# Reshaping a minibinder for a Flavobacterium DUF4292 protein

The target, a DUF4292 domain-containing protein from Flavobacterium: MAFLTTSCNFSETITINEKGGGRVSFDIDGSGLMAMAGEEMAKEGEKRMDSTFTFKQLLEEKKDSIATLPKAEQDRLKSLEKFSVKMLMDPATSEMKINLFADFDKANELQDMMKAFGNLNSMKKQLGAPDMGGMFQNGSEVTYAYDGKKFSRKVKLVDKPKKKEEGGDEDMYKAMFGESNYELNYTFPKKIKKVSNKNAVISADGKSVKVTYPLSDFFDNPQNMAFDVEFEK

The starting design, a 74-residue minibinder: GEEERRRRRRRRRRFLFFLFPFFDIVGIILGIRYLLAIASGASEGDKEEVKRDMRFLMRFMEFLAEKFDEMEDQ

Modelled complex:
């Protein structure tokens, strides 16, 4: 029997520095998926997609065009300005990596930056794309809070997950991606006193924490990914 | 029969839907680039560049669907 599993690994990284600023980064490594299709794509002459840009640069380059859009669309695009994108999909090397990251000057900007991707859903209809959701559209809303004493990642269900009765192959999907993970990687300017997840791994210097969830939790049980950190004084 | 082929197609589309965080992010980014190219009155060359990347993504999804169909038939 052939082994049918593959992995598509997600990583969410937040670093907060002593000045209260930092970086948030989302990384998707889907190279296992590319390996499944890459040979056929290469045989048909498909070339790589390798794109790196910042939204700030894109918005400046297209500022006159953006000014012709409705104000709401201008605001949605503006809300992405702090993000950078790196996309690599290469059939010949079996690489598929997406990195989306942004720097912030204050931790309270983190929530606003994460809301920006939620706003993109209305643009999908204008683009003619099916409504398949987005990076945070698994029927939940994530809220981040940081006050120097505590950090929290809270998860609130906002939609019922689609019932599985239409996709009687959920067990096959889980078997195929059972080795896929969603990893939280957080680094703070203070030593960590307590973490709400027993499976968390705290770094030797006490300032970083890693928690790994099966990717199925992101889709089926996003509430499991709630996460609290309390710092030493 | 015909009903089983319809159910297989529906399962395939739903399976690709469960990959949505990955493909949705890429699709949104390419869609934004295309919308901005249209709004700017960009040349056919600029619009074609974005369309080429969209076709790449769509071909990739088609090859994945074919691959999963082959695995299902085993």
């Amino acid at each position: 029997m052939a082994f049918l599993t593959t992995s598509c690994n997600f990583s969410e990284t937040i670093t907060i520095n002593e000045k209260g600023g930092g970086r948030v980064s989302f990384d998707i490594d889907g190279s296992g998926l590319m390996a499944m299709a890459g040979e056929e794509m290469a045989k048909e002459g498909e070339k790589r997609m390798d794109s790196t840009f910042t939204f700030k640069q894109l918005l400046e380059e297209k500022k006159d065009s953006i000014a012709t859009l409705p104000k709401a669309e201008q605001d949605r695009l503006k809300s992405l300005e702090k993000f950078s994108v790196k996309m690599l999909m290469d059939p010949a090397t079996s690489e598929m990596k997406i990195n989306l990251f942004a720097d912030f000057d204050k931790a309270n900007e983190l929530q606003d930056m994460m809301k920006a991707f939620g706003n993109l859903n209305s643009m999908k209809k204008q683009l003619g794309a099916p409504d398949m959701g987005g990076m945070f559209q698994n029927g939940s809303e994530v809220t981040y809070a940081y006050d120097g004493k505590k950090f929290s990642r809270k998860v609130k269900l906002v939609d019922k997950p689609k019932k599985k009765e239409e996709g009687g192959d959920e067990d096959m999907y889980k078997a195929m991606f059972g080795e896929s993970n969603y990893e939280l990687n957080y680094t703070f300017p203070k030593k960590i006193k307590k973490v709400s997840n027993k499976n968390a791994v705290i770094s030797a210097d006490g300032k970083s924490v890693k928690v790994t969830y099966p990717l199925s939790d992101f889709f089926d049980n996003p509430q499991n990914m709630a996460f609290d950190v309390e710092f030493e004084k | 029969g015909e009903e089983e082929r319809r159910r297989r197609r529906r399962r395939r589309r739903r399976f690709l839907f469960f990959l949505f965080p990955f493909f949705d992010i890429v699709g949104i980014i390419l869609g934004i680039r295309y919308l901005l190219a249209i709004a700017s009155g960009a040349s056919e060359g600029d619009k074609e560049e974005v369309k080429r990347d969209m076709r790449f993504l769509m071909r990739f999804m088609e090859f994945l669907a074919e691959k999963f169909d082959e695995m299902e038939d085993q």

The site was largely hydrophobic and rich in methionine. The binder's first helix lay against target strand residues including V85, M87 and I98, while its second met the target's helical stretch from L33 to E44 and strand residues M49 and M89. All structures and outcomes here came from computation, and none was measured. Each trial altered the best design so far, called the parent sequence.

Trial 1. Together, F22V and I25F were predicted to boost binding, and both were kept. The smaller V22 held on to target I28 and M96 but gave up M89 and I98. Position 25 traded target M135 for V85, I98, L100, F117 and L120, suggesting that the ring filled a hydrophobic pocket beyond isoleucine's reach, though neither substitution was tested alone.

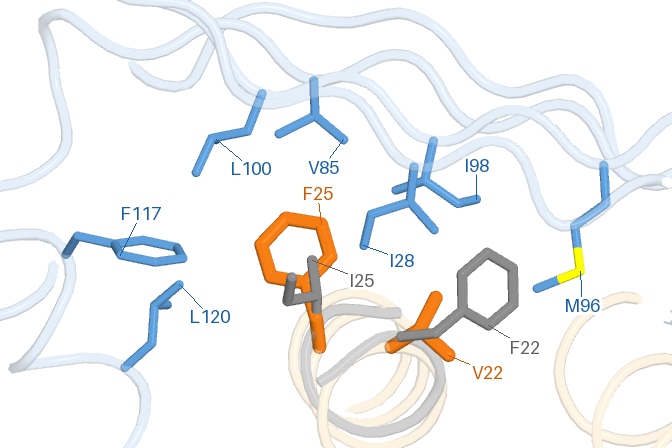
F22V and I25F near target I28, V85, M96, I98 and L100, with old side chains gray, new ones orange and target residues blue. Each close-up shows one of several predicted models, with close polar atoms joined by dashes; the text counts only contacts that most of the models share.

Trial 2. R33K with K67P sharply diminished predicted binding, and the complex could not be modelled reliably. In the parent sequence, R33 only grazed target S51 and F53, while K67 touched target M36 and formed a salt bridge with E40. Proline would remove that charge and could kink the second helix.

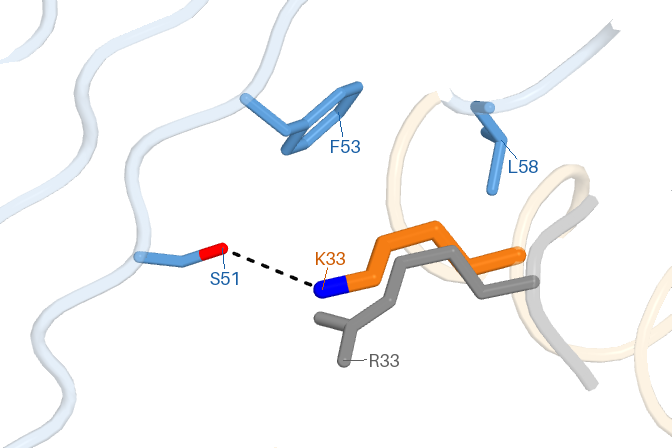
R33K beside target S51, F53 and L58.

Trial 3. F68Y and E72P left predicted binding about the same and were not adopted. Position 68 shifted from target M36 and M176 to M172. Position 72 exchanged target M172 for F3 and shed a negative charge near D169, so gains and losses may have cancelled.

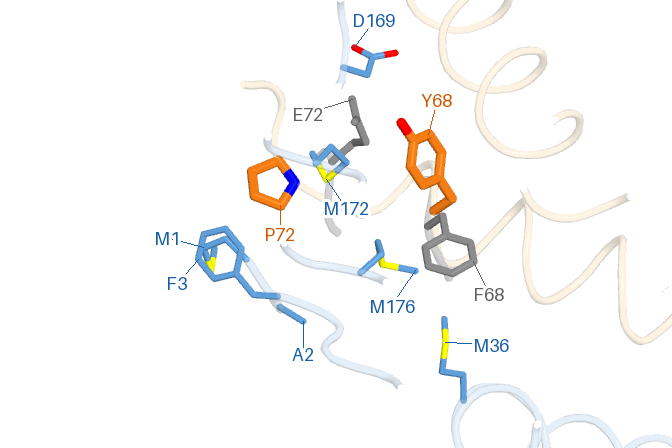
F68Y and E72P with target F3, M36, D169, M172 and M176.

Trial 4. Combining F18I, R59F and L64Y was predicted to diminish binding greatly. No dependable pose emerged, leaving only the old contacts as clues: F18 against target Y173 and F177, R59 paired with target E44, and L64 against target L33 and A37. Phenylalanine could not preserve the salt bridge, and tyrosine may have crowded leucine's space.

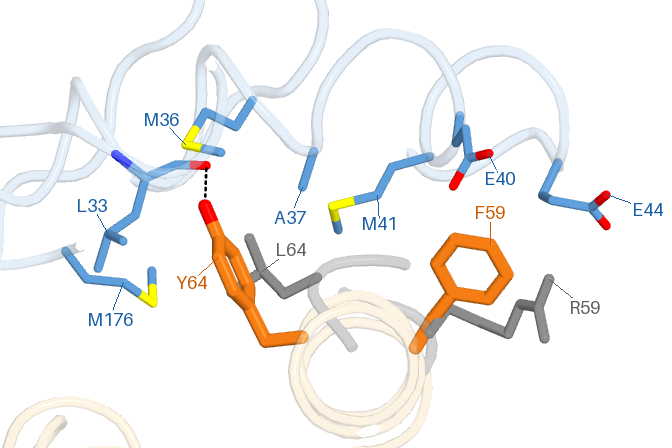
L64Y and R59F among target L33, A37, E40 and E44.

Trial 5. With R11Y, F60D and M71I, predicted binding diminished steeply and the binder's placement became uncertain. F60 had nestled among target L33, M34, A37, M41, M89 and M96, probably a costly place to bury aspartate's charge. Also at stake were R11's salt bridge to target D169 and M71's contacts with target F3, L4 and M36.

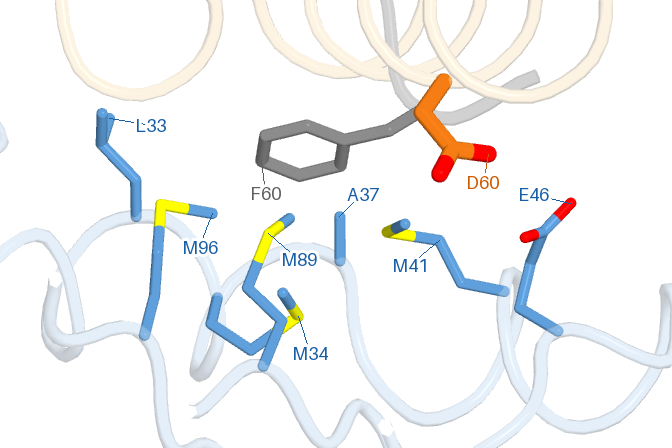
F60D amid target L33, M34, A37, M41, M89 and M96.

Trial 6. F15T, R59K and F63I boosted predicted binding and entered the parent sequence. F15 had only brushed target M176 and F177, whereas T15 rested on M172. K59 lay against target M41 and E44, replacing arginine's salt bridge, and I63 kept target E40 and M41 while exchanging E44 for A37. Smaller side chains may have seated better against these target helices.

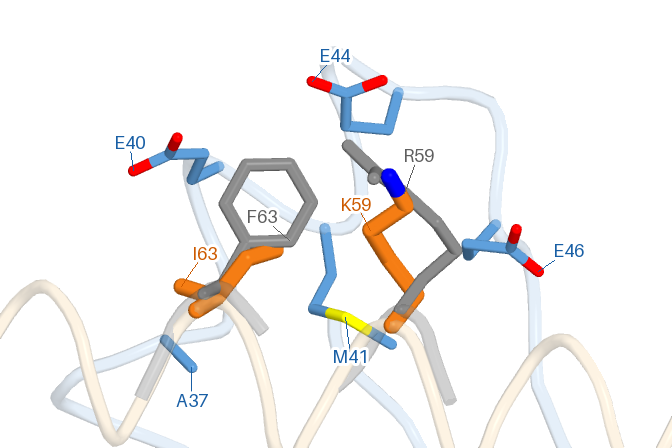
F63I and R59K alongside target A37, E40, M41 and E44.

Trial 7. D24L, F25Y and I29L were predicted to diminish binding severely. Position 24 lost its salt bridge with target K124 and met F136 instead. Y25 kept target I98 and reached F136 but left V85 and L100, perhaps because its hydroxyl suited that oily pocket poorly. L29 swapped target F53 and M87 for V85 and L120.

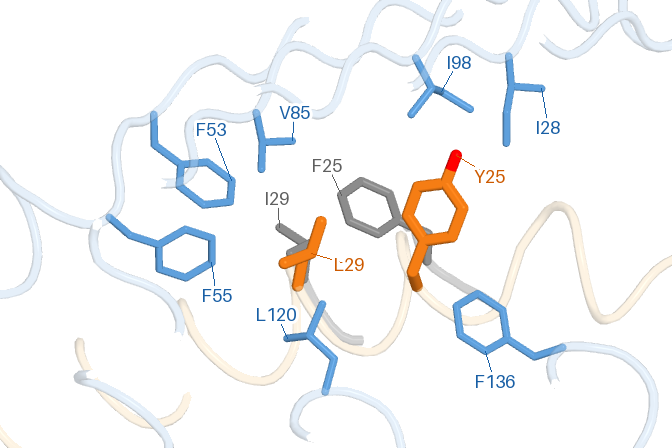
F25Y and I29L near target F53, F55, V85, I98 and F136.

Trial 8. The substitutions T15V, F25L and F56M diminished predicted binding. Position 15 still touched target M172, but L25 lost target V85 and I98 while gaining F136, and M56 lost target M34, E46 and R48. Both ring replacements remained hydrophobic, which suggested that size and shape mattered too.

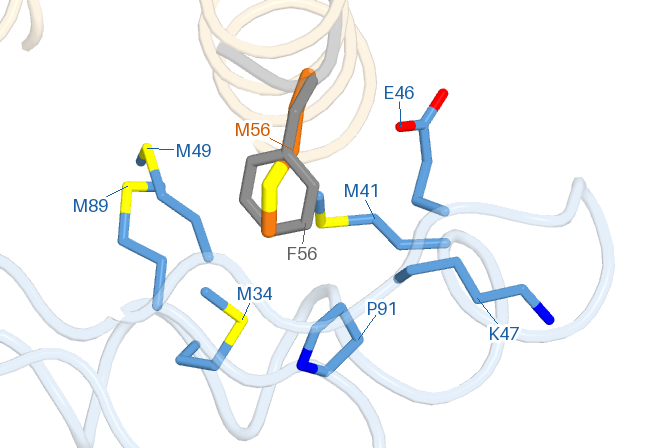
F56M with target M34, M41, E46, M49, M89 and P91.

Trial 9. Pairing D53E with F68Y was predicted to diminish binding. E53 stayed on target M49, while Y68 kept target M172 and A175 but lost M36 and M176. Binder P21 also lost a backbone hydrogen bond to target M135. Since F68Y had been part of a neutral pair in trial 3, tyrosine could not clearly be blamed.

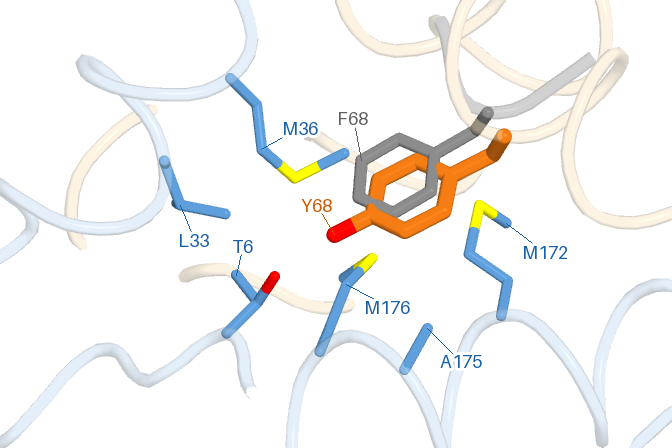
F68Y beside target M36, M172, A175 and M176.

Trial 10. F18V, P21L and L64K greatly diminished predicted binding, yielding no trustworthy pose. F18 had touched target D169, Y173 and M176, and P21 had met target F219 and hydrogen-bonded to the M135 backbone. Replacing proline may have altered the helix's local shape, while lysine at 64 would bring a charge to the target's nonpolar L33 and A37.

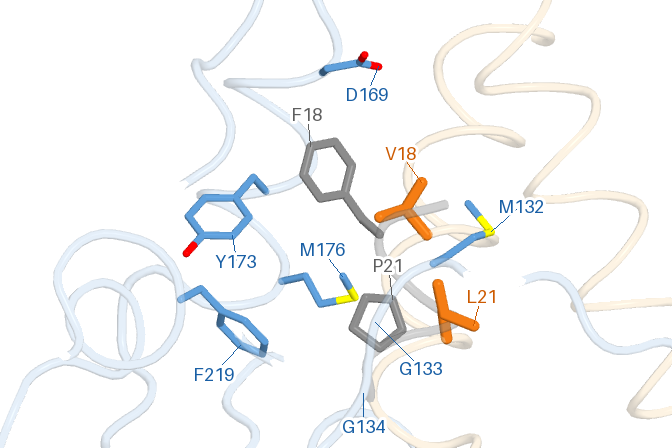
P21L and F18V, overlaid on the parent sequence's pose, near target G134, Y173, M176 and F219.

Trial 11. R11K and F18L were predicted to boost binding and were carried forward. Neither residue at position 11 made a lasting target contact. L18 retained target M176 and traded D169 and Y173 for M172, which binder R14 now touched too. Leucine plausibly fitted well between these flexible methionines, although R11K may have contributed indirectly.

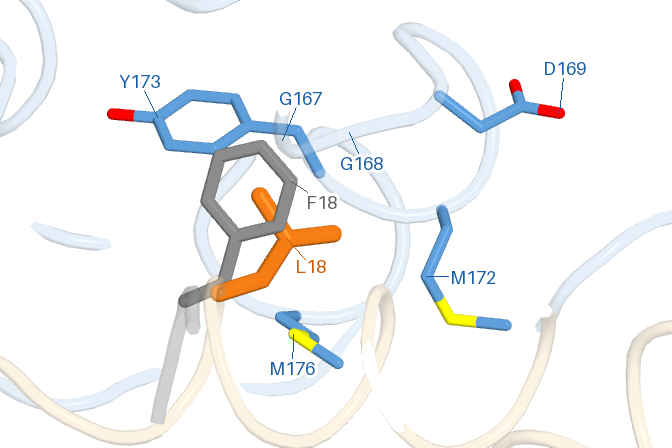
F18L near target D169, M172, Y173 and M176.

Trial 12. After I28F, S40I and F56Y, predicted binding was much diminished. Position 28 moved from target L120 and K124 to F117 and the G133–M135 loop, and binder D24 lost its salt bridge to K124. Gains elsewhere apparently could not compensate: I40 met target K62, S65 and I66, and Y56 hydrogen-bonded to the target backbone at K47 and M89.

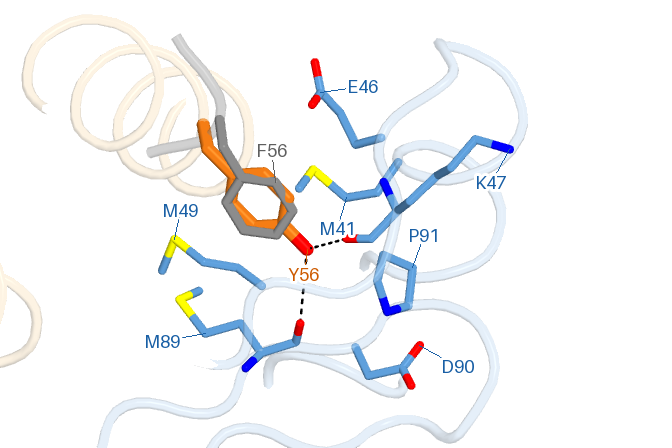
F56Y among target M41, E46, K47, M49 and M89.

Trial 13. V26F plus I29L diminished predicted binding. F26 left target M49 and added M89 and M96, while L29 exchanged target F53 for V85. Binder F23 lost target M89, so the new ring may have displaced a neighbour from space that was already well used.

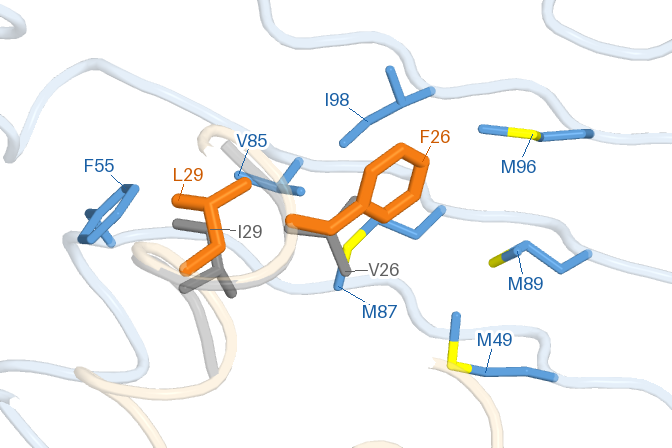
V26F and I29L against target F55, V85, M87, M89 and M96.

Trial 14. F56Y, F60H and I63V were predicted to diminish binding drastically, with no credible arrangement of the complex. All of the replaced side chains had gathered around target M41, and both phenylalanines also touched M89. More polar rings and a shorter side chain at 63 probably weakened this hydrophobic cluster.

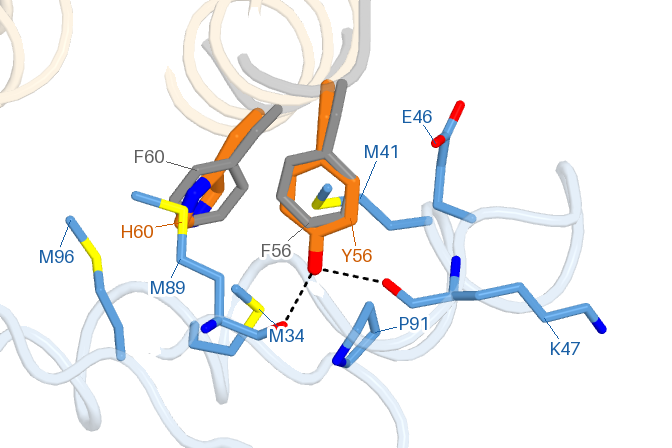
F56Y and F60H with target M34, M41, M89, P91 and M96.

Trial 15. V26F, this time with I32L, diminished predicted binding. As in trial 13, F26 gained target M89 while binder F23 lost it. L32 kept target L77 but traded F55 and M123 for L127, hinting that leucine's different branching changed the fit.

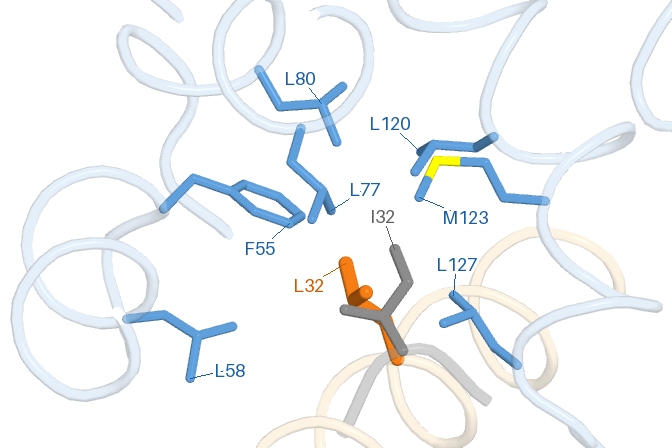
I32L among target F55, L77, M123 and L127.

Trial 16. The combination of F20P, I32L and F68I heavily diminished predicted binding. Position 20 moved from target P130 and M132 to C8, L33 and F177, possibly because a proline beside binder P21 distorted the helix. L32 shifted as before, and I68 kept target M176 but lost L33, M36 and M172.

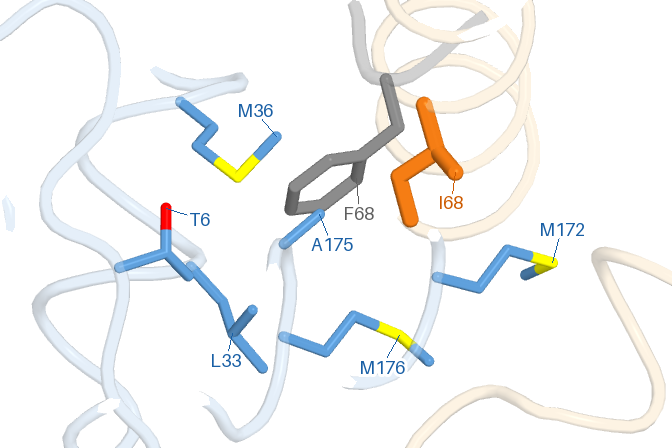
F68I beside target L33, M36, M172 and M176.

Trial 17. V26F alongside I28F was predicted to diminish binding. Both rings made new contacts, F26 with target M89 and M96, and F28 with target F117 and M135. Yet binder F23 again lost target M89, and binder D24 its salt bridge with target K124, consistent with extra bulk disturbing neighbours.

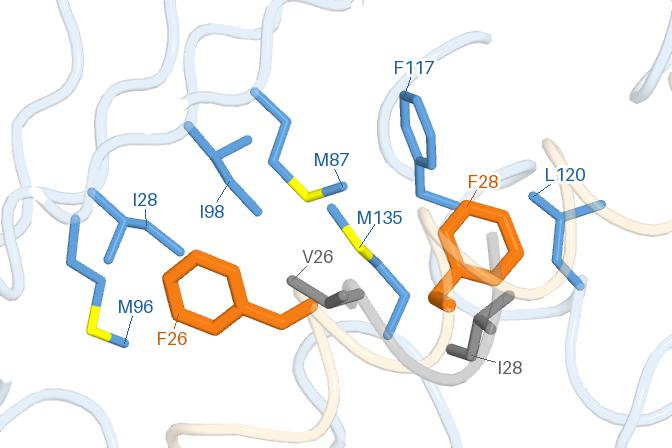
V26F and I28F near target M87, M96, F117, L120 and M135.

Trial 18. I29L and L64M diminished predicted binding by a wide margin. L29 kept target M87 but left the aromatic F53 and F55 for V85, and M64 moved from target L33 and A37 to M36. Binder R14 and L18 lost contacts too, suggesting that these conservative substitutions shifted the binder more broadly.

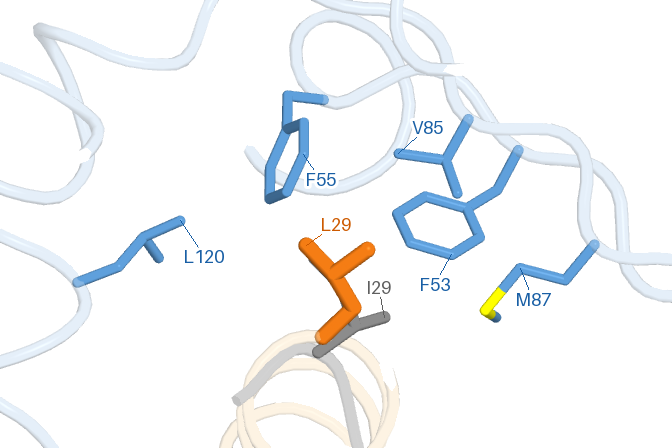
I29L with target F53, F55, V85 and M87.

The best design came from trial 11 and carried R11K, F15T, F18L, F22V, I25F, R59K and F63I. Together these were predicted to boost binding greatly over the start, with a confidently modelled interface.

Its sequence: GEEERRRRRRKRRRTLFLLFPVFDFVGIILGIRYLLAIASGASEGDKEEVKRDMRFLMKFMEILAEKFDEMEDQ

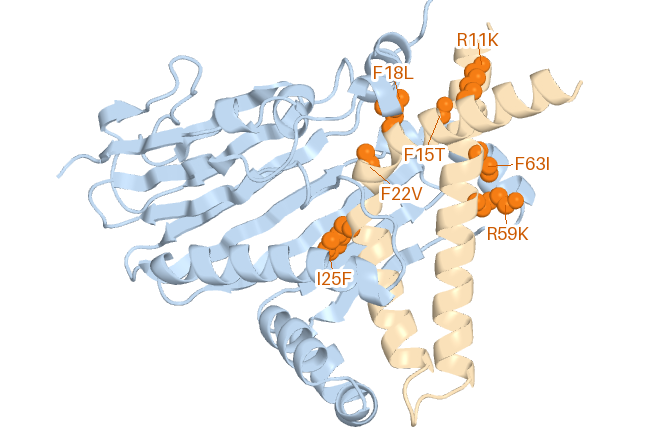
The final complex, with the target pale blue, the binder pale orange and side chains that differ from the start as orange spheres.

Against this target, the predictions favored closely fitted hydrophobic side chains, although substitutions always came in groups, so each preference is an inference. On the binder's first helix, they favored phenylalanine at 25 for target V85, I98 and L100, compact valines at 22 and 26, and isoleucines at 28, 29 and 32. Threonine at 15 and leucine at 18 suited the patch around target M172 and M176.

On the second helix, they favored phenylalanines at 56, 60 and 68 among the target's methionines, with isoleucine at 63 and leucine at 64 beside target A37. Salt bridges complemented this packing, joining binder R14, D24, D46, K59 and K67 to target D169, K124, K62, E44 and E40, respectively.

The predictions argued against charged or polar residues at binder positions 60 and 64, aromatic rings at 26 and 28, and prolines at 20 and 67. Even leucine for isoleucine deserves caution, since every variant with that substitution at 29 or 32 was predicted to diminish binding.